# Mutating a nanobody against an Alkalibacterium ribonucleotide reductase

The target is the ribonucleoside-diphosphate reductase alpha chain/ribonucleoside-triphosphate reductase from Alkalibacterium.

Target sequence: MTGVGFKATKKTLRNLTDIRTNTTLLHSEYKPVPVEKRLENTKVVKMENGYAKIYVGDSKEGWVESLAEYLNLLTKVENEDIHTIKISYNSVRPEGERLKTFGGTASGPAPLQEMFAGIDNVLKNKVDPYLDPIETDDKGYGSVRPVHILDIGNLIGANVVVGGKRIF

Starting nanobody, numbered sequentially along the chain: QVQLQESGGGLVQPGGSLRLSCAASGSIRIIIIAGWYRQTPGNQRELVATIILGVLTYYADSLKGRFTISRENAENTVYLQMNSLKPEDTAIYYCKYFVLLPSRSLEEYWGQGTQVTVSS

Predicted complex (target, then binder):
């Protein structure tokens, strides 16, 4: 005999993604590392004191990886003990550095900083407090709705893929 | 290079279920956004569901609670589980991926579509 239970909670409501809205986002001061020490790929270090640090890699892949790791820290159950996320941009090439492959100059870390700050603002109801606010449960999970997903997607398109493809 | 192929469409009775699959051939480094769209004759494609980086999901309001988008990590496959189907869900369903390629290009790909028919 197998028991099959059905549980109806805020987290089981369809059309919504549960994401923690109660973490502190910190941006490390930008102190660029020498070219030979730049990470190409993003690295995440989780600490026992509830801190996680994201070291952004200096590549398009690295930038996308940093977003993916940020979202994983907020959505996956194994990360529920993380209360503070700190992002280091020190591997990201500084603004004005010449790009080798396609010409032009690097943006520096500012677009990423703006993206992460913008996403944090969406999750904390700072974008428009009168429009469809996220309700956070007793474990710190909020249910993002279509307007929030669109806002996050626009932030990604505006900041991470500047000059590239639109996401939506 | 990358080709998307939908499967799992077909004829189903009202109240029934289908699971659509979108599989990619070719090399993809990261799927940034995957989505399902549907289209009826004479109308524009409408977004049905989207999943961002495998974690954030969006659903059209008219489909609330009946459809679930998910992603298979190892196979670059995205699914649409469609429950409690209604005749108004009859359409051609397309998947779309926005991806980072191994070449580091950011690219968009569409599938060829699969017919879903819900008979009244």
């Amino acid at each position: 005999m197998t028991g099959v239970g059905f549980k109806a909670t805020k987290k089981t409501l369809r059309n919504l993604t549960d994401i923690r809205t109660n973490t502190t986002l910190l941006h490390s001061e930008y102190k660029p590392v020498p070219v030979e020490k730049r990470l190409e790929n993003t690295k995440v270090v989780k600490m026992e004191n509830g801190y996680a640090k994201i070291y952004v890699g200096d590549s398009k892949e690295g930038w996308v990886e940093s977003l993916a790791e940020y979202l994983n820290l907020l959505t996956k159950v194994e990360n529920e003990d993380i209360h503070t996320i700190k992002i280091s941009y020190n591997s990201v090439r500084p603004e004005g550095e010449r790009l080798k492959t396609f010409g032009g100059t690097a943006s520096g870390p500012a677009p990423l900083q703006e993206m992460f700050a913008g996403i944090d603002n969406v999750l904390k109801n700072k974008v428009d407090p009168y429009l469809d606010p996220i309700e956070t449960d007793d474990k710190g999970y909020g249910s993002v709705r279509p307007v929030h997903i669109l806002d996050i997607g626009n932030l990604i398109g505006a900041n991470v893929v500047v000059g590239g493809k639109r996401i939506f | 290079q990358v080709q998307l192929q939908e499967s799992g469409g077909g004829l189903v009775q009202p109240g029934g279920s289908l699971r659509l699959s979108c599989a990619a051939s070719g090399s993809i480094r990261i799927i940034i956004i995957a989505g399902w769209y549907r289209q009826t004759p004479g109308n524009q494609r409408e977004l049905v569901a989207t999943i961002i980086l495998g974690v954030l999901t969006y659903y059209a309001d008219s489909l609330k609670g009946r459809f679930t988008i998910s992603r298979e990590n190892a196979e670059n496959t995205v699914y649409l589980q469609m429950n409690s189907l209604k005749p108004e869900d009859t359409a051609i369903y397309y998947c779309k991926y926005f991806v980072l390629l191994p070449s580091r290009s950011l690219e968009e790909y569409w599938g060829q579509g699969t017919q879903v028919t819900v008979s009244s």

All structures and outcomes here are computed predictions, with nothing measured.

## Trial 1

The prediction for threonine 57 to aspartate with glutamate 107 to tryptophan is that binding goes down. In the starting design, binder Thr57 hydrogen-bonds to target Thr17, and binder Glu107 forms a salt bridge with target Lys165. The variant cannot be placed reliably. Adding a charge beside Thr17 or losing the ion pair could be responsible. The starting design remains the baseline.

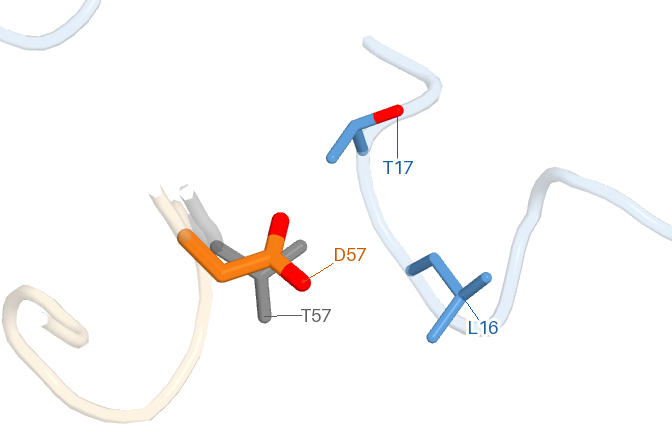
Threonine 57 to aspartate near target Leu16 and Thr17, with the old side chain gray, the new one orange and target residues blue. These views use one predicted model apiece and draw its polar contacts as dashes; a bond that most other predictions lack is treated as absent in the text.

## Trial 2

If leucine 56 to phenylalanine goes ahead, the baseline is expected to remain the better binder. Binder Leu56, in CDR2, rests against target Thr17, Ile149 and Ile152, whereas the variant has no dependable binding geometry. Phenylalanine is also hydrophobic, which suggests that size or shape matters here.

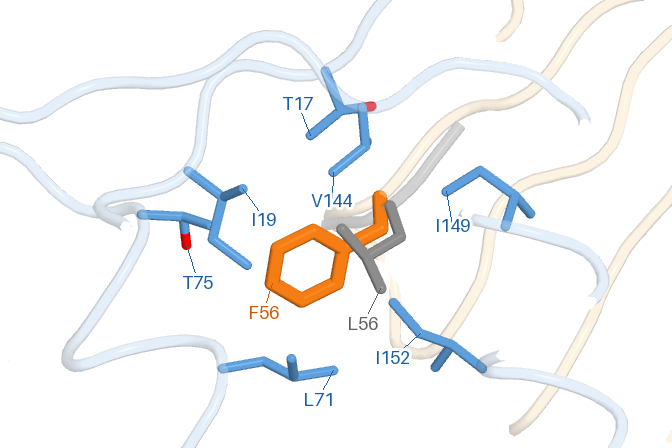
Leucine 56 to phenylalanine, laid onto the baseline pose, near target Thr17, Ile149 and Ile152.

## Trial 3

Leucine 53 to histidine, within CDR2, is predicted to disfavor binding. Binder Leu53 lies against Leu67 and Ala68 on a target helix. A polar ring probably suits this nonpolar patch poorly, though the variant's placement is too uncertain to show it. The mutation is dropped.

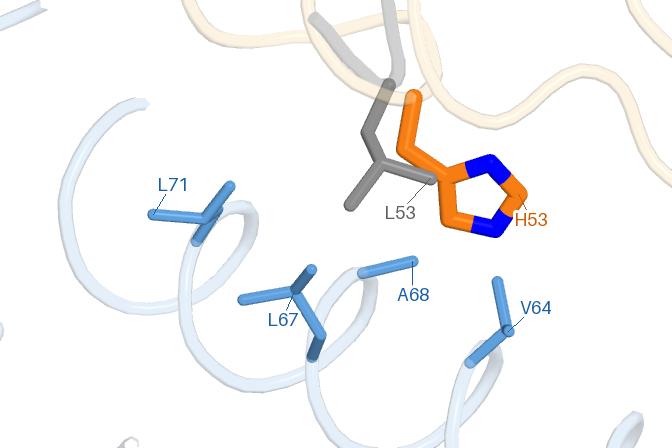
Leucine 53 to histidine beside target Val64, Leu67, Ala68 and Leu71.

## Trial 4

The variant with isoleucine 52 to serine and phenylalanine 98 to threonine is modelled as a poorer binder. Binder Ile52 only grazes target Ile149, Ile156 and Phe168, while binder Phe98 leans on target Ile167. Both replacements are smaller and more polar, so lost hydrophobic surface is a plausible cause. No trustworthy complex emerges, and the baseline stays.

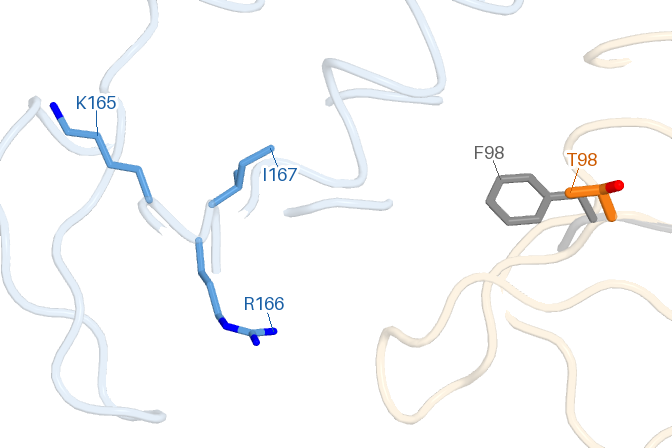
Phenylalanine 98 to threonine near target Lys165, Arg166 and Ile167.

## Trial 5

In silico, tyrosine 58 to alanine with leucine 106 to alanine should raise affinity. Binder Tyr58 touches target Pro146 and Ile149; Ala58 keeps Ile149 and trades Pro146 for Val144. Binder position 106 contacts target Val161 either way.

Elsewhere, binder Thr50 gains target Ile149 and binder Leu56 gains target Ile19, while binder Tyr59 leaves target Asn15. Less bulk may let CDR2 settle more snugly, but neither mutation can be credited alone. Both enter the baseline.

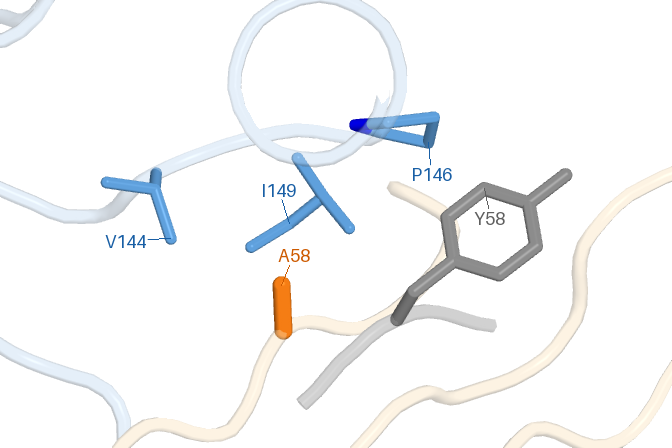
Tyrosine 58 to alanine beside target Val144, Pro146 and Ile149.

## Trial 6

The computed call for tyrosine 59 to phenylalanine with leucine 100 to phenylalanine is that binding stays about flat. Binder Tyr59 rests on target Thr17, whereas Phe59 only brushes target Leu16 and Pro146. Binder Phe100 keeps leucine's contact with target Lys60 and adds Val64 and Val160. Meanwhile, binder Leu56 loses target Ile19 and binder Phe98 loses target Val161. Gains and losses may cancel, and neither mutation is kept.

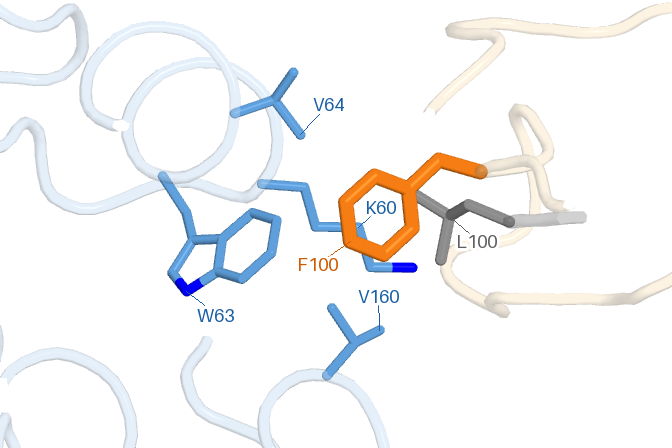
Leucine 100 to phenylalanine near target Lys60, Trp63, Val64 and Val160.

## Trial 7

If threonine 57 to isoleucine and arginine 104 to glycine go ahead, the baseline is predicted to be outperformed. Binder Thr57 by now only skims the target, while Ile57 packs against target Leu16 and Thr17. Binder Ile52 also gains target Ile152. Binder position 104 hardly reaches target Lys60 before or after. The added nonpolar packing is a reasonable explanation, though removing a positive charge near a lysine could also help. Both mutations are carried forward.

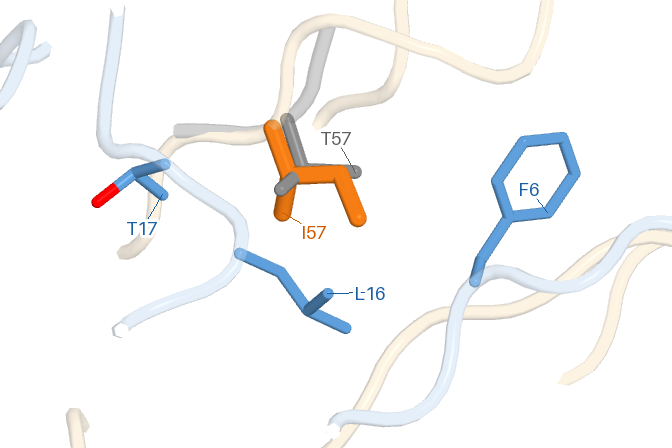
Threonine 57 to isoleucine near target Phe6, Leu16 and Thr17.

## Trial 8

Isoleucine 52 to leucine and alanine 58 to leucine, both within CDR2, strongly disfavor binding in the prediction. Binder Ile52 contacts target Ile149, Ile152 and Ile156, but Leu52 keeps only Ile152. Binder position 58 moves from target Val144 and Ile149 to Arg145 and Pro146.

The nanobody shifts, and its Ile32, Leu56 and Ile57 lose target Val64, Ile19 and Thr17, respectively. Altered branching at 52 or renewed bulk at 58 may unseat the loop. The baseline stands.

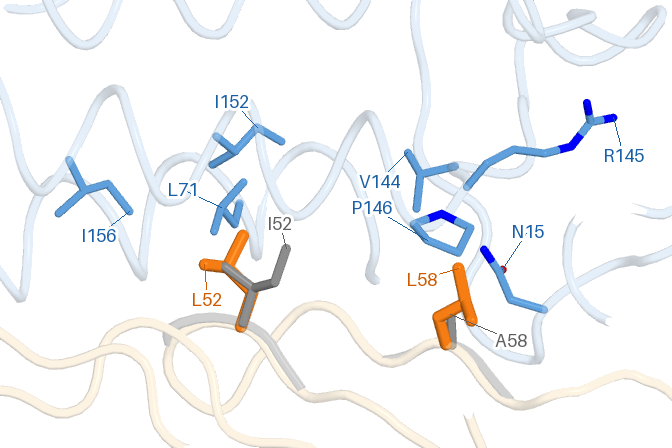
Alanine 58 to leucine and isoleucine 52 to leucine, with the old binder laid onto the new pose, near target Arg145, Pro146 and Ile152.

## Trial 9

The leucine 53 to glycine variant is modelled as a severely compromised binder. In the baseline, binder Leu53 covers target Val64, Leu67 and Ala68; with glycine, no credible arrangement is found. Glycine offers this patch no side chain and makes the backbone more flexible, and either effect could matter. The mutation is discarded.

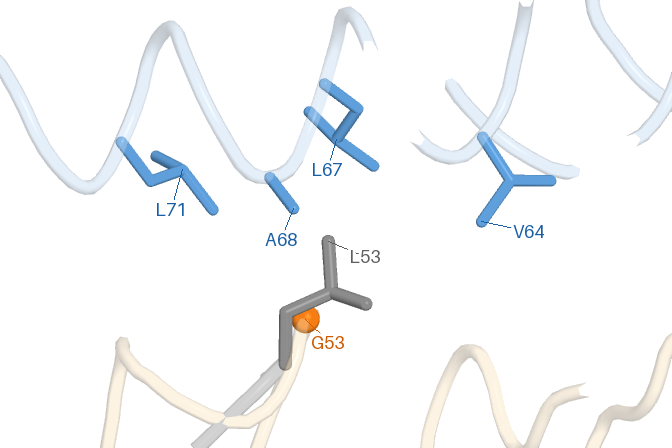
Leucine 53 to glycine beside target Val64, Leu67 and Ala68.

## Trial 10

In silico, isoleucine 33 to asparagine with glycine 54 to tyrosine should lower affinity. Binder Asn33, in CDR1, keeps isoleucine's contacts with target Ile167 and Phe168, but sets a polar amide against these nonpolar groups. Binder Gly54 has no consistent contact, and Tyr54 only grazes target Leu16.

Binder Ile52 trades target Ile152 for Phe168, and binder Leu47 and Val55 lose target Pro146 and Asn72, respectively. Polarity at 33 or bulk at 54 could be the cost, and neither is kept.

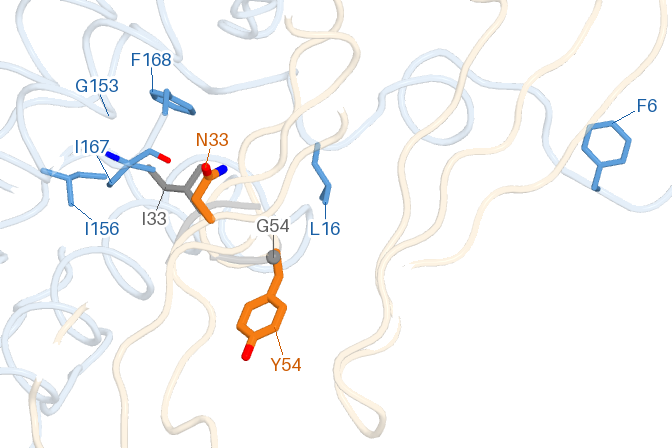
Isoleucine 33 to asparagine and glycine 54 to tyrosine near target Leu16, Ile167 and Phe168.

## Trial 11

For isoleucine 30 to valine with leucine 100 to phenylalanine, predicted binding is down. Binder position 30 keeps target Val64 but loses Glu61, and binder position 100 moves from target Lys60 and Glu61 to Val64 and Val160.

As the nanobody repositions, its Arg29 also stops packing against target Glu61, and its Ile32 trades target Val64 for Ile156. Binder Ile33 and Tyr59 gain target Gly153 and Asn15, respectively, apparently too little to offset the retreat from Glu61. The baseline is unchanged.

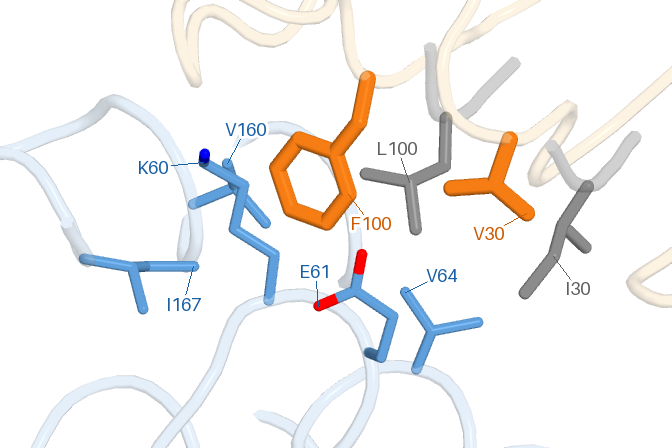
Leucine 100 to phenylalanine and isoleucine 30 to valine near target Lys60, Glu61, Val64 and Val160.

## Trial 12

If leucine 56 to tyrosine and tyrosine 59 to histidine go ahead, the baseline is expected to remain by far the better binder. Binder Leu56 nestles among target Ile19, Leu71, Val144 and Ile149. Tyr56 instead contacts target Thr17, Ile19 and Thr75, hydrogen-bonding to the Thr17 backbone. Binder position 59 moves from target Thr17 to Leu16.

Binder Ile33 gains target Ile156, but binder Ile52, Val55 and Ile57 lose target Ile152, Thr75 and Thr17, respectively. The new hydrogen bond seems a poor exchange for the disrupted packing.

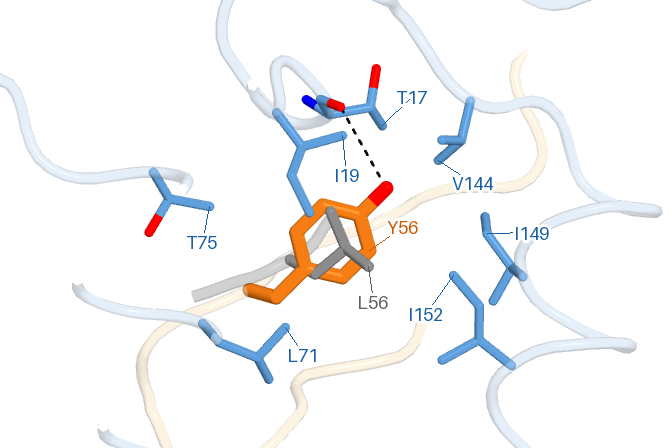
Leucine 56 to tyrosine among target Thr17, Ile19, Leu71 and Thr75.

## Trial 13

Within CDR2, leucine 53 to lysine with tyrosine 59 to glutamine is predicted to disfavor binding heavily. Binder Leu53 sits on target Val64, Leu67 and Ala68, and binder Tyr59 on target Thr17. The variant's contacts cannot be assigned reliably. Burying a charge on the nonpolar patch would probably be costly, although the glutamine may contribute. Both mutations are dropped.

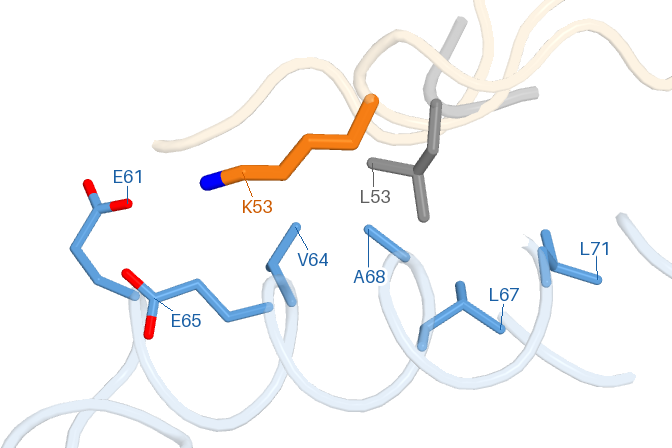
Leucine 53 to lysine near target Val64, Glu65, Leu67 and Ala68.

## Trial 14

The variant with threonine 50 to valine and leucine 56 to aspartate is computed to be a far weaker binder. Binder Thr50 touches target Ile149, part of the hydrophobic cluster around binder Leu56. No convincing complex forms with the variant. Valine roughly preserves threonine's shape, so a carboxylate in that cluster is the likelier cause, though it is not tested alone. The baseline holds.

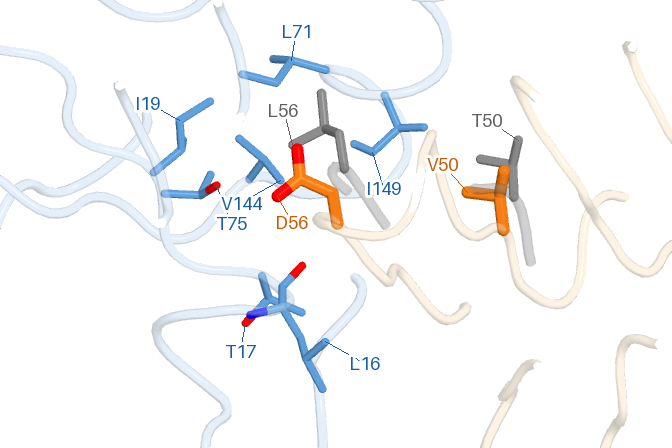
Leucine 56 to aspartate and threonine 50 to valine near target Ile19, Leu71, Val144 and Ile149.

## Trial 15

In silico, leucine 53 to alanine should raise affinity. Binder Ala53 gives up target Val64 but keeps Leu67 and Ala68. Binder Val55 gains target Ala68 and loses Thr75, while binder Ile52 and Ile57 lose target Ile156 and Thr17, respectively.

These contacts alone do not explain the gain. A methyl group may fit the helix more comfortably than leucine while keeping the nonpolar contact and backbone restraint that glycine lacks. The mutation joins the baseline.

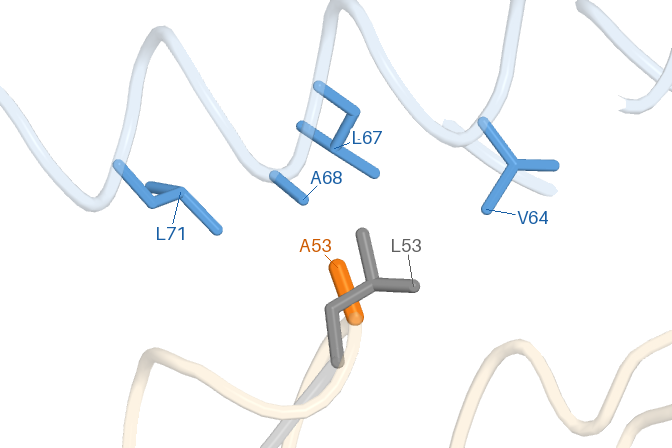
Leucine 53 to alanine beside target Val64, Leu67, Ala68 and Leu71.

## Trial 16

The modelled call for arginine 29 to asparagine with isoleucine 30 to histidine is that binding falls. Binder Arg29 forms a salt bridge with target Glu61, which Asn29 scarcely reaches. Binder His30 keeps isoleucine's contacts with target Glu61 and Val64 and adds a hydrogen bond to Glu61.

The nanobody shifts, bringing its Val55 onto target Thr75 and its Ala58 onto target Val144. These additions may not repay the lost ion pair, and the baseline is retained.

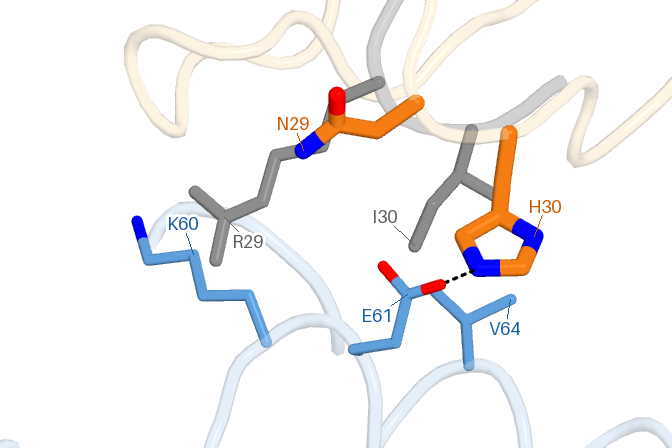
Isoleucine 30 to histidine and arginine 29 to asparagine near target Lys60, Glu61 and Val64.

## Trial 17

If phenylalanine 98 to lysine goes ahead, the baseline is predicted to stay the stronger binder. Binder Phe98, in CDR3, lies against target Gly157, whereas Lys98 makes only glancing contact with target Gly153 and Gly157. A ring probably covers the helix surface exposed at glycine better than a flexible, charged chain does.

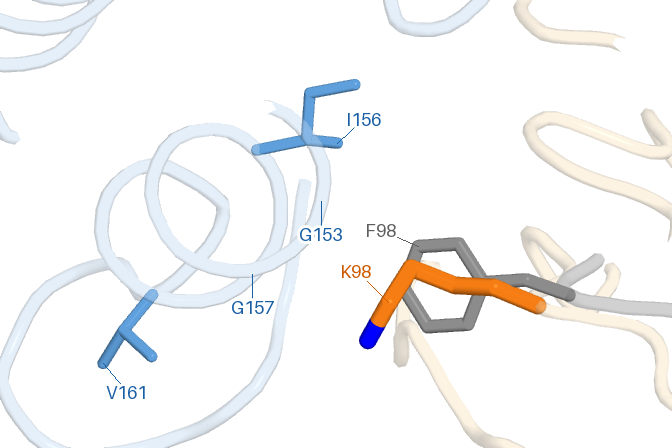
Phenylalanine 98 to lysine near target Gly153, Ile156, Gly157 and Val161.

## The final design

The best design comes from trial 15 and carries leucine 53 to alanine, threonine 57 to isoleucine, tyrosine 58 to alanine, arginine 104 to glycine and leucine 106 to alanine. It is predicted to bind far better than the starting nanobody, with a confidently modelled interface.

Final sequence: QVQLQESGGGLVQPGGSLRLSCAASGSIRIIIIAGWYRQTPGNQRELVATIIAGVLIAYADSLKGRFTISRENAENTVYLQMNSLKPEDTAIYYCKYFVLLPSGSAEEYWGQGTQVTVSS

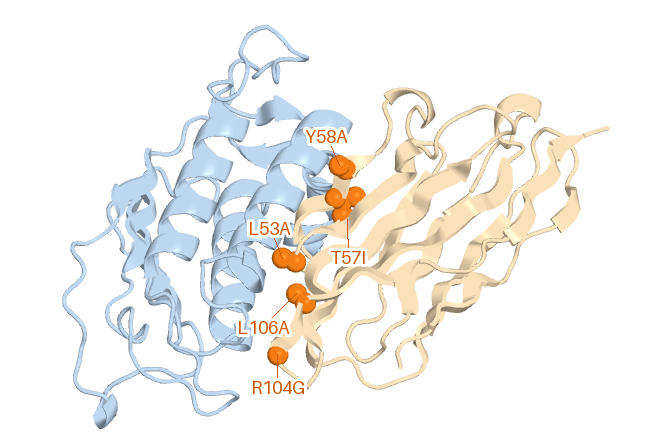
The whole final complex, with the target pale blue, the binder pale orange and side chains that differ from the start as orange spheres.

## What this target wants

The predictions favor a compact, largely nonpolar CDR2. Binder position 53 does best with alanine against target Leu67 and Ala68, ahead of leucine, histidine and glycine. Binder position 56 prefers leucine to phenylalanine, and ends up among target Ile19, Leu71 and Val144. Paired mutations give less certain support for binder Ile52 against target Ile149 and Ile152, binder Ile57 against target Leu16, and a small residue at binder position 58 beside target Ile149.

Outside CDR2, the predictions favor keeping binder Phe98 over target Gly157 and, more tentatively, binder Arg29 paired with target Glu61 and binder Ile30 against target Val64.

They argue against rings or charges at binder positions 53 and 56, glycine at 53, bulk at 58 and polar replacements at 98. An added hydrogen bond does not rescue the variants that also lose hydrophobic packing or the salt bridge.